Q: The target is a WXG100 family type VII secretion target from Helicobacter.

Target sequence: MHVHVNADELEKFAREIKSFLDTQQNATSRLRGAFNRVKSSWQDNKCKEFENNFSDLVNRLLRFNELAQGDINHLKKLIAVQREYERTRHGR

Starting minibinder: MALNKMLEKVEAFADYAEELFKSGIPEDKKDEILFKAGKKLVKELQGLGKKDMEKYEELKKENFKEVFGEN

The predicted pose of the binder on its target:
Amino acid sequence: MHVHVNADELEKFAREIKSFLDTQQNATSRLRGAFNRVKSSWQDNKCKEFENNFSDLVNRLLRFNELAQGDINHLKKLIAVQREYERTRHGR
Amino acid sequence: MALNKMLEKVEAFADYAEELFKSGIPEDKKDEILFKAGKKLVKELQGLGKKDMEKYEELKKENFKEVFGEN
């Protein structure tokens, strides 16, 4: 069984996901900036373990954002297909 | 959103580190203080990050069921 919602509903959902991801991306970028402030202040070998753990966290957030952007791209393709489907079925 | 709380905690830690490095505290003690605080911070951030990811997955499941039907 496949999607039975109209293209306008898909587009509304895509906009809701986009808003969430834009907020998340902005916060992740600012988190990276804050991390860079710590790095510039704390430059010895003990900082290395902290740096590795922090980089792993940031990379996980970035990877999450990339996967979720895939949801947006998937929805865009479905919207285009659904709009074409609705056009060919229109008139009954 | 837990990611906004994560940002607040990291910015506070960065402010704390900057103030600590302006102090007269011996360098090896500064490193010890920051290492302990940093490990605690990373643990808290990992928990908060997981929370946001789980919330998004919940939102996706709810909305994809309505939008795409059940698989």

A: All structures and binding effects here are computational predictions, not experimental measurements.

Q: Would the binder's Gln46Lys variant be a stronger or a weaker candidate?

A: Neither; it is predicted to be equivalent. In the binder's second helix, Gln46 only grazes target Leu57, while lysine packs against and hydrogen-bonds to target Asn53. That bond brings no evident benefit, so the starting sequence remains the working design.

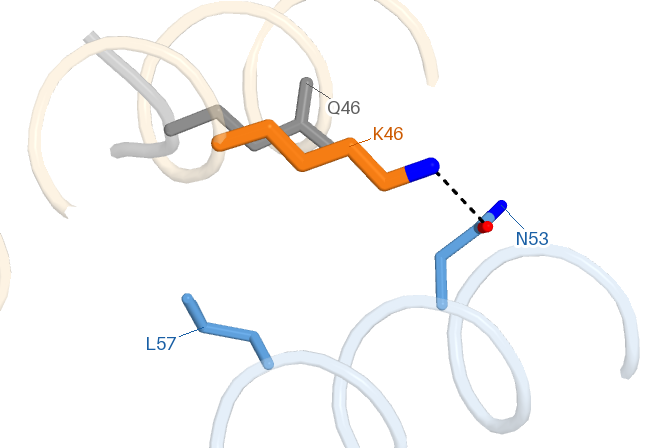
Gln46Lys, with the old side chain in gray, the new one in orange, and target Asn53 and Leu57 in blue. In every panel, a dashed line is a polar contact in that particular model; some don't hold up in repeat predictions, and the text doesn't count them.

Q: Might Phe64Leu be expected to bind more poorly?

A: No; predicted binding is similar. Late in the second helix, leucine keeps the contact with target Phe13 and trades target Asp71 for Leu75. The aromatic ring seems dispensable, but the replacement is not kept.

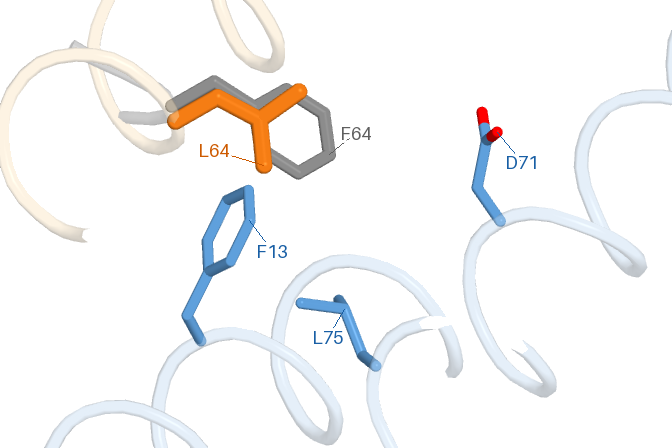
Phe64Leu beside target Phe13, Asp71 and Leu75.

Q: Does Leu3Ile cost us anything in binding?

A: No, it gains predicted binding and joins the working design. This first-helix position still lies against target Gln24 and Ala27 but leaves Leu61. Elsewhere, binder Tyr56 gains packing with target Leu21, and binder Lys60 with target Asp71. The local contacts do not explain the gain.

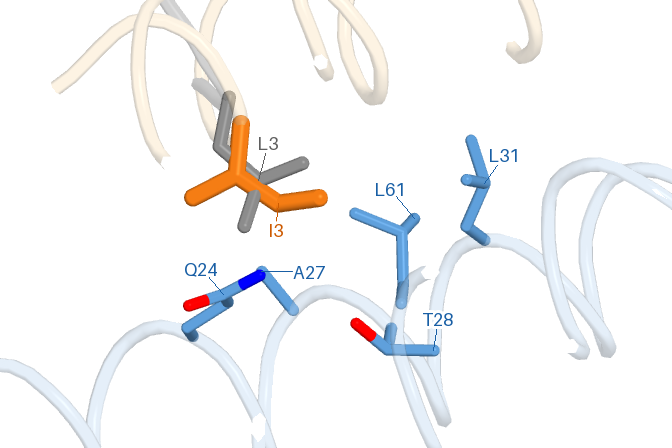
Leu3Ile among target Gln24, Ala27, Thr28, Leu31 and Leu61.

Q: Is binding lost with Gly49Leu?

A: No, a large gain is predicted. Glycine, midway along the second helix, scarcely reaches target Leu61, whereas leucine packs against both Arg60 and Leu61, taking over from binder Met53. It probably fills a hydrophobic gap, and it also favors a helix more than glycine does. Leu49 is carried forward.

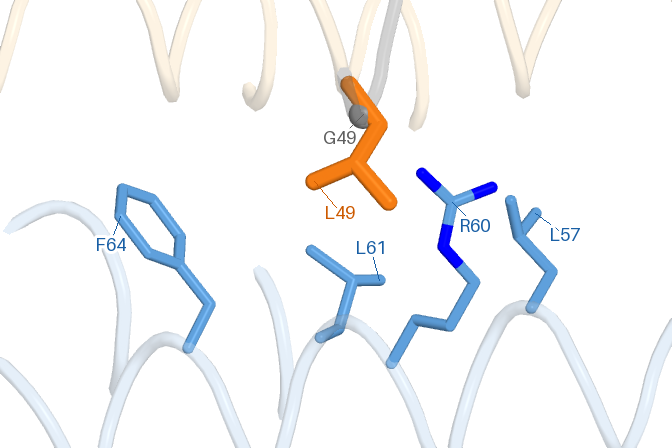
Gly49Leu facing target Leu57, Arg60, Leu61 and Phe64.

Q: Would Met1His/Met6Arg/Ala17Asp make a stronger or a weaker candidate?

A: Far weaker, the prediction suggests, so it is dropped. Beforehand, binder Met1 rests on target Phe20, Thr23 and Gln24, binder Met6 meets target Leu31 and Leu61, and binder Ala17 brushes target Ser41. The variant cannot be placed reliably, so its contacts are unknown. Putting arginine's charge among leucines may be costly, but no single replacement can be blamed.

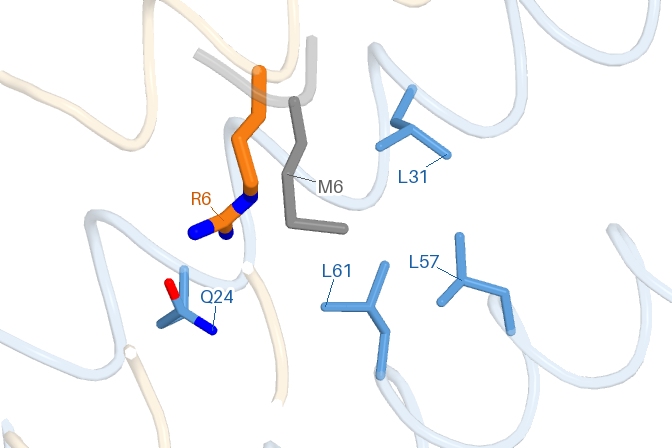
Met6Arg, overlaid on the earlier design's pose, near target Gln24, Leu31, Leu57 and Leu61.

Q: Might Phe35Glu bind more poorly?

A: No; similar binding is expected. The second-helix phenylalanine lies against target Cys47 and Glu49, while glutamate only skims target Trp42 and Lys46. The ring's packing apparently adds little. The working design stays as it is.

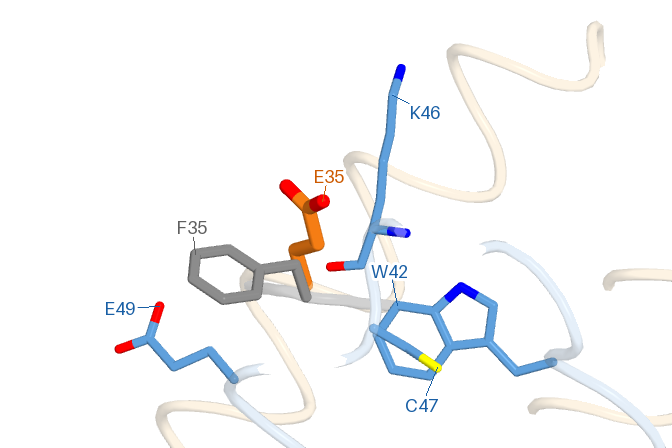
Phe35Glu near target Trp42, Lys46, Cys47 and Glu49.

Q: Does Leu49Tyr cost us anything?

A: Yes, a large loss of binding is predicted. Tyrosine keeps target Arg60 and Leu61 and adds Leu57, but binder Met6 loses target Leu31 and Leu61, and binder Glu66 loses its salt bridge to target Lys12. The site seems to need more bulk than glycine offers, yet to accommodate a rigid, polar-tipped ring poorly. Leucine stays.

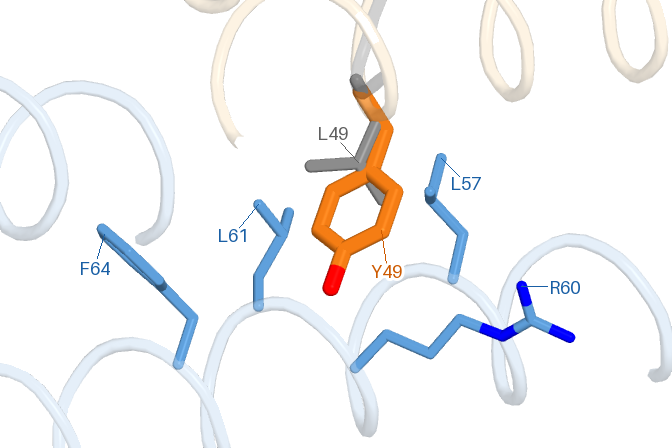
Leu49Tyr facing target Leu57, Arg60, Leu61 and Phe64.

Q: Is binding lost with Ala14Gln/Val42Tyr/Asn63Tyr?

A: Yes, predicted binding declines. Binder Gln14 adds target Val38 to its Arg37 contact, and binder Tyr63 adds packing with target Glu16. Binder Tyr42 hydrogen-bonds to target Asp56 but gives up valine's contact with target Phe50. Salt bridges to target Arg37 and Lys12 also disappear. These losses may outweigh the additions, and nothing from this round is kept.

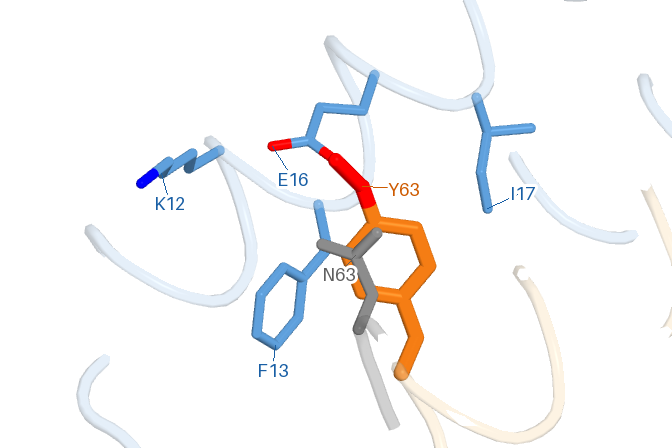
Asn63Tyr beside target Lys12, Phe13, Glu16 and Ile17.

Q: Would Phe21Asn/Val42Met/Phe64Tyr be a stronger or a weaker candidate?

A: Stronger, by prediction, and all three enter the working design. Binder Met42 keeps valine's contacts with target Phe50 and Asn53 and also reaches Phe54. Binder Asn21 gives up packing against target Ser41 and Trp42, but binder Phe13 now meets that tryptophan. Binder position 64 only grazes target Phe13, before and after. Flexible methionine plausibly suits the aromatic patch, though this round cannot assign the credit.

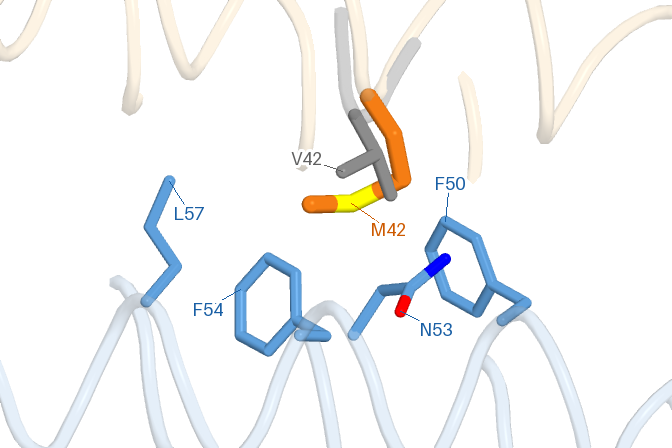
Val42Met beside target Phe50, Asn53, Phe54 and Leu57.

Q: Might Leu34Tyr/Leu59His/Phe68Tyr bind more poorly?

A: Yes, poorer binding is expected. Along the binder's second helix, Tyr34 keeps target Trp42, His59 turns glancing contacts into a hydrogen bond with target Glu16, and Tyr68 trades target Met1 for Val3. Binder Phe13 loses target Trp42, and hydrogen bonds to the target backbone at Ser41 and Lys46 vanish. Crowding around that tryptophan is one possible cause. The set is dropped.

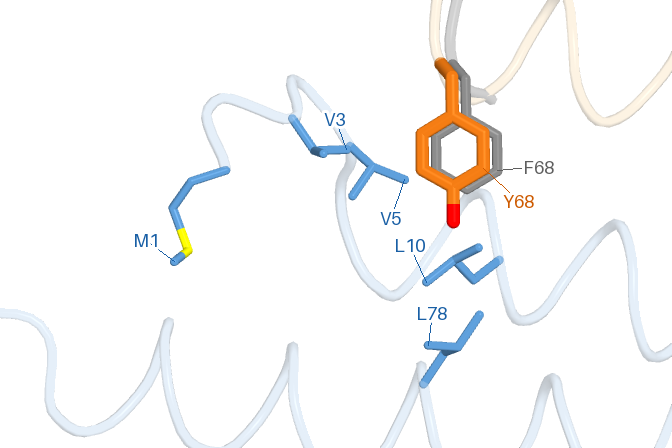
Phe68Tyr among target Met1, Val3, Val5, Leu10 and Leu78.

Q: Does Asp52Leu cost any binding?

A: No cost; predicted binding holds. This second-helix position exchanges a hydrogen bond to target Gln24 for packing against target Phe20, Gln24 and Phe64. The trade appears even, and Asp52 stays.

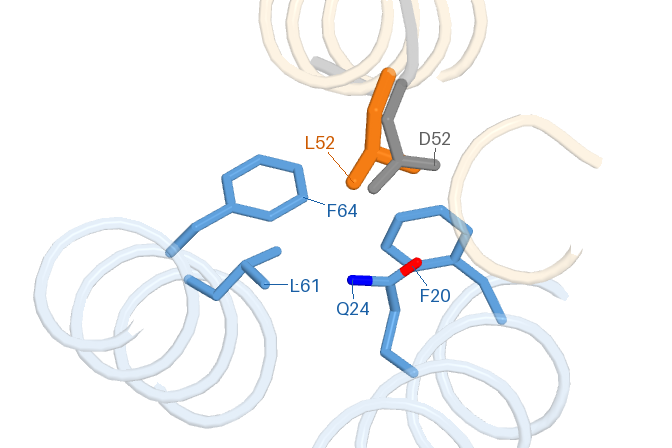
Asp52Leu near target Phe20, Gln24, Leu61 and Phe64.

Q: Is binding lost with Ala14Ile/Met53Val/Val67Lys?

A: Yes, modelled binding falls sharply, and none is kept. Binder Ile14 shifts from target Arg37 to Ala34 and Val38, binder Val53 retains target Phe64, and binder Lys67 trades target Phe13 for Val5. The first helix loses packing with target Phe50 and Phe54 and a salt bridge to Arg37. Bulk at position 14 may displace that helix, but the other replacements could also contribute.

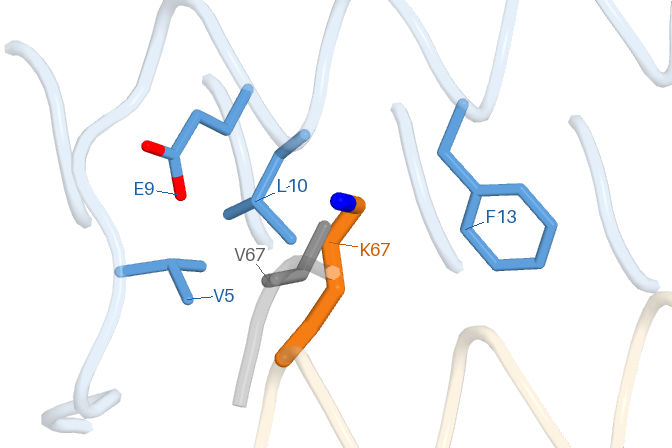
Val67Lys beside target Val5, Glu9, Leu10 and Phe13.

Q: Would Ala17Gln/Met42Leu/Met53Trp be stronger or weaker?

A: Much weaker, as predicted binding goes. Binder Gln17 hydrogen-bonds to the target backbone at Val38 and Ser41, where alanine hardly reaches, and binder Trp53 adds target Leu67 alongside Phe64. However, binder Leu42 loses target Phe54, and binder Lys30 and Asp31 lose their bonds to the target backbone. The new contacts may come at the expense of overall fit. The working design is unchanged.

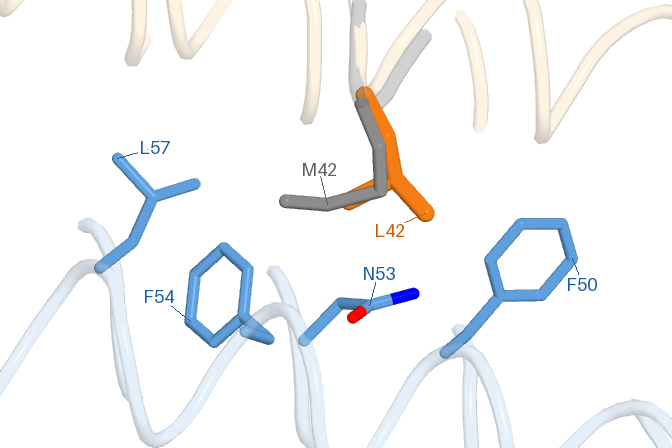
Met42Leu beside target Phe50, Asn53, Phe54 and Leu57.

Q: Might Leu41Trp bind more poorly?

A: Yes, poorer binding is predicted. The second-helix leucine sits against target Phe50, whereas tryptophan only brushes target Phe54. Hydrogen bonds to target Gln24 and the Lys46 backbone are lost too. The large ring probably cannot fit where leucine does, and Leu41 stays.

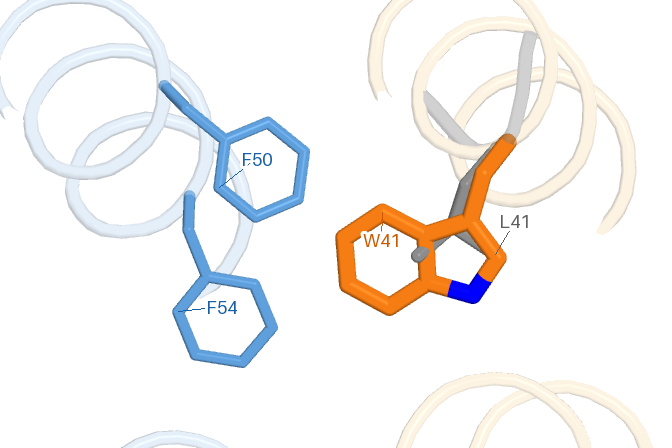
Leu41Trp near target Phe50 and Phe54.

Q: Does Asn63Val cost us anything?

A: No; binding is expected to hold. Either side chain rests on target Phe13, suggesting that this second-helix position does not need an amide. Binder Tyr64 gains a hydrogen bond to target His74 without evident benefit. Asn63 is retained.

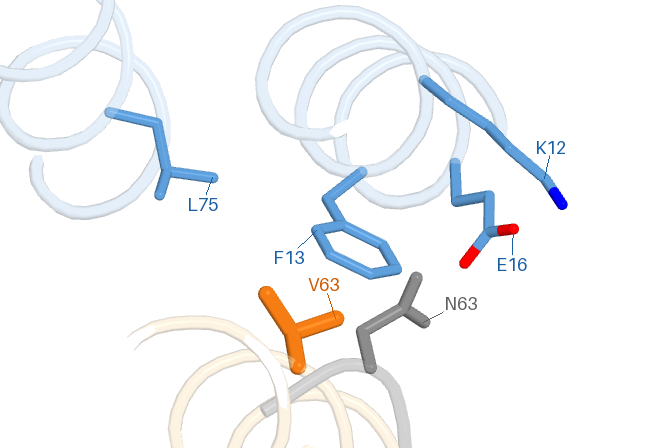
Asn63Val beside target Lys12, Phe13, Glu16 and Leu75.

Q: Is binding lost with Leu7Tyr/Lys30Leu/Leu41Ile?

A: Yes, computed binding declines. Binder Tyr7 keeps target Arg30 but trades Leu31 for Ala34. Binder Leu30 and Ile41 make no lasting contact, forfeiting the bond to target Ser41 and the packing against target Phe50, respectively. Binder Val10 and Leu45 also lose target Phe54. Thinner hydrophobic packing is a likely cause, and the set is left behind.

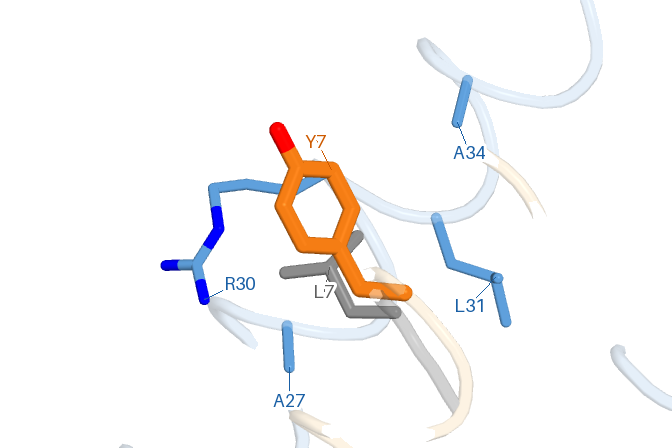
Leu7Tyr facing target Ala27, Arg30, Leu31 and Ala34.

Q: Would Asn21Ser be a stronger or a weaker candidate?

A: Neither; the prediction is about the same. Late in the first helix, asparagine skims target Ser41, while serine hydrogen-bonds to its backbone. That bond may merely replace one with water. Asn21 stays.

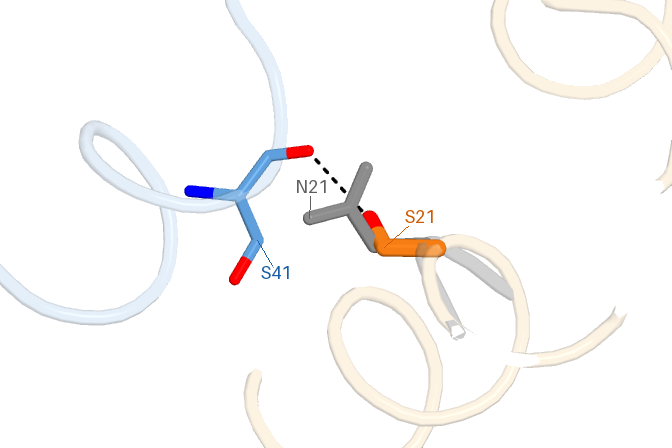
Asn21Ser next to target Ser41.

Q: Might Leu7Met bind more poorly?

A: No; similar binding is predicted. Methionine keeps target Arg30 and meets Ala27 in place of Leu31. One flexible hydrophobic chain seems able to stand in for another here, and the working design keeps leucine.

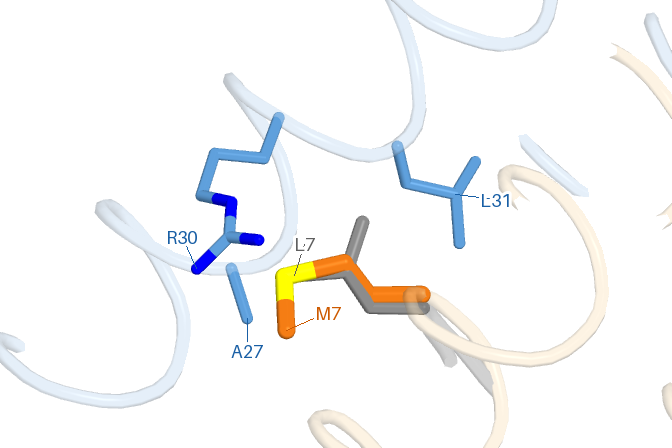
Leu7Met facing target Ala27, Arg30 and Leu31.

Q: Does Asp52Val cost any binding?

A: No cost is predicted. Valine gives up the hydrogen bond to target Gln24 and leans on target Phe64. As with leucine here, packing seems to offset the lost bond. Asp52 remains.

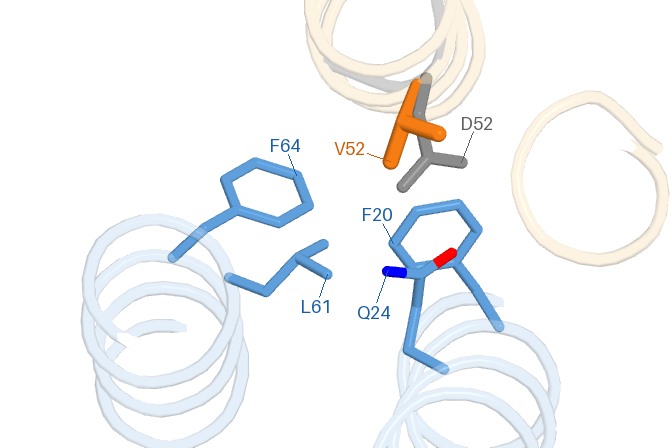
Asp52Val near target Phe20, Gln24, Leu61 and Phe64.

Q: Which design ranks best overall?

A: The one carrying Leu3Ile/Phe21Asn/Val42Met/Gly49Leu/Phe64Tyr. It is predicted to bind far better than the start, with a confidently modelled interface.

Its sequence: MAINKMLEKVEAFADYAEELNKSGIPEDKKDEILFKAGKKLMKELQGLLKKDMEKYEELKKENYKEVFGEN

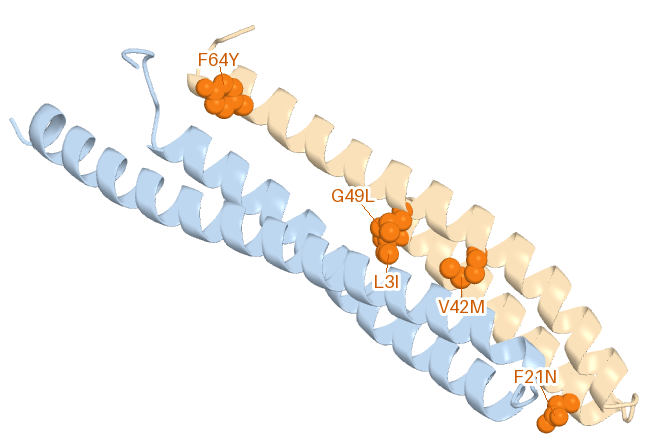
The whole complex, with the target in pale blue, the binder in pale orange and side chains that differ from the start as orange spheres.

Q: What does this target want from a binder?

A: The predictions favor two helices presenting well-fitted hydrophobic side chains. The clearest preferences are leucine at binder position 49, against target Leu57, Arg60 and Leu61, and isoleucine at binder position 3. The binder's Val10, Phe13, Leu41, Met42 and Leu45 cover target Phe50 and Phe54, though the support for Met42 comes only from combined replacements. Binder Tyr56, never varied, lays its ring against target Ile17, Phe20 and Phe64.

Around this core, the favored design pairs acidic side chains with target Lys12, Arg30 and Arg37, and binder Lys60 with target Asp71, while binder Lys30 and Asp31 hydrogen-bond to the target backbone. Binder positions 35, 52, 63 and 64 tolerate the single replacements tried.

The predictions disfavor glycine or tyrosine at binder position 49 and tryptophan at 41, and, less certainly, charge on the hydrophobic face or added bulk at 14. They favor preserving the core's fit over adding a hydrogen bond at its edge.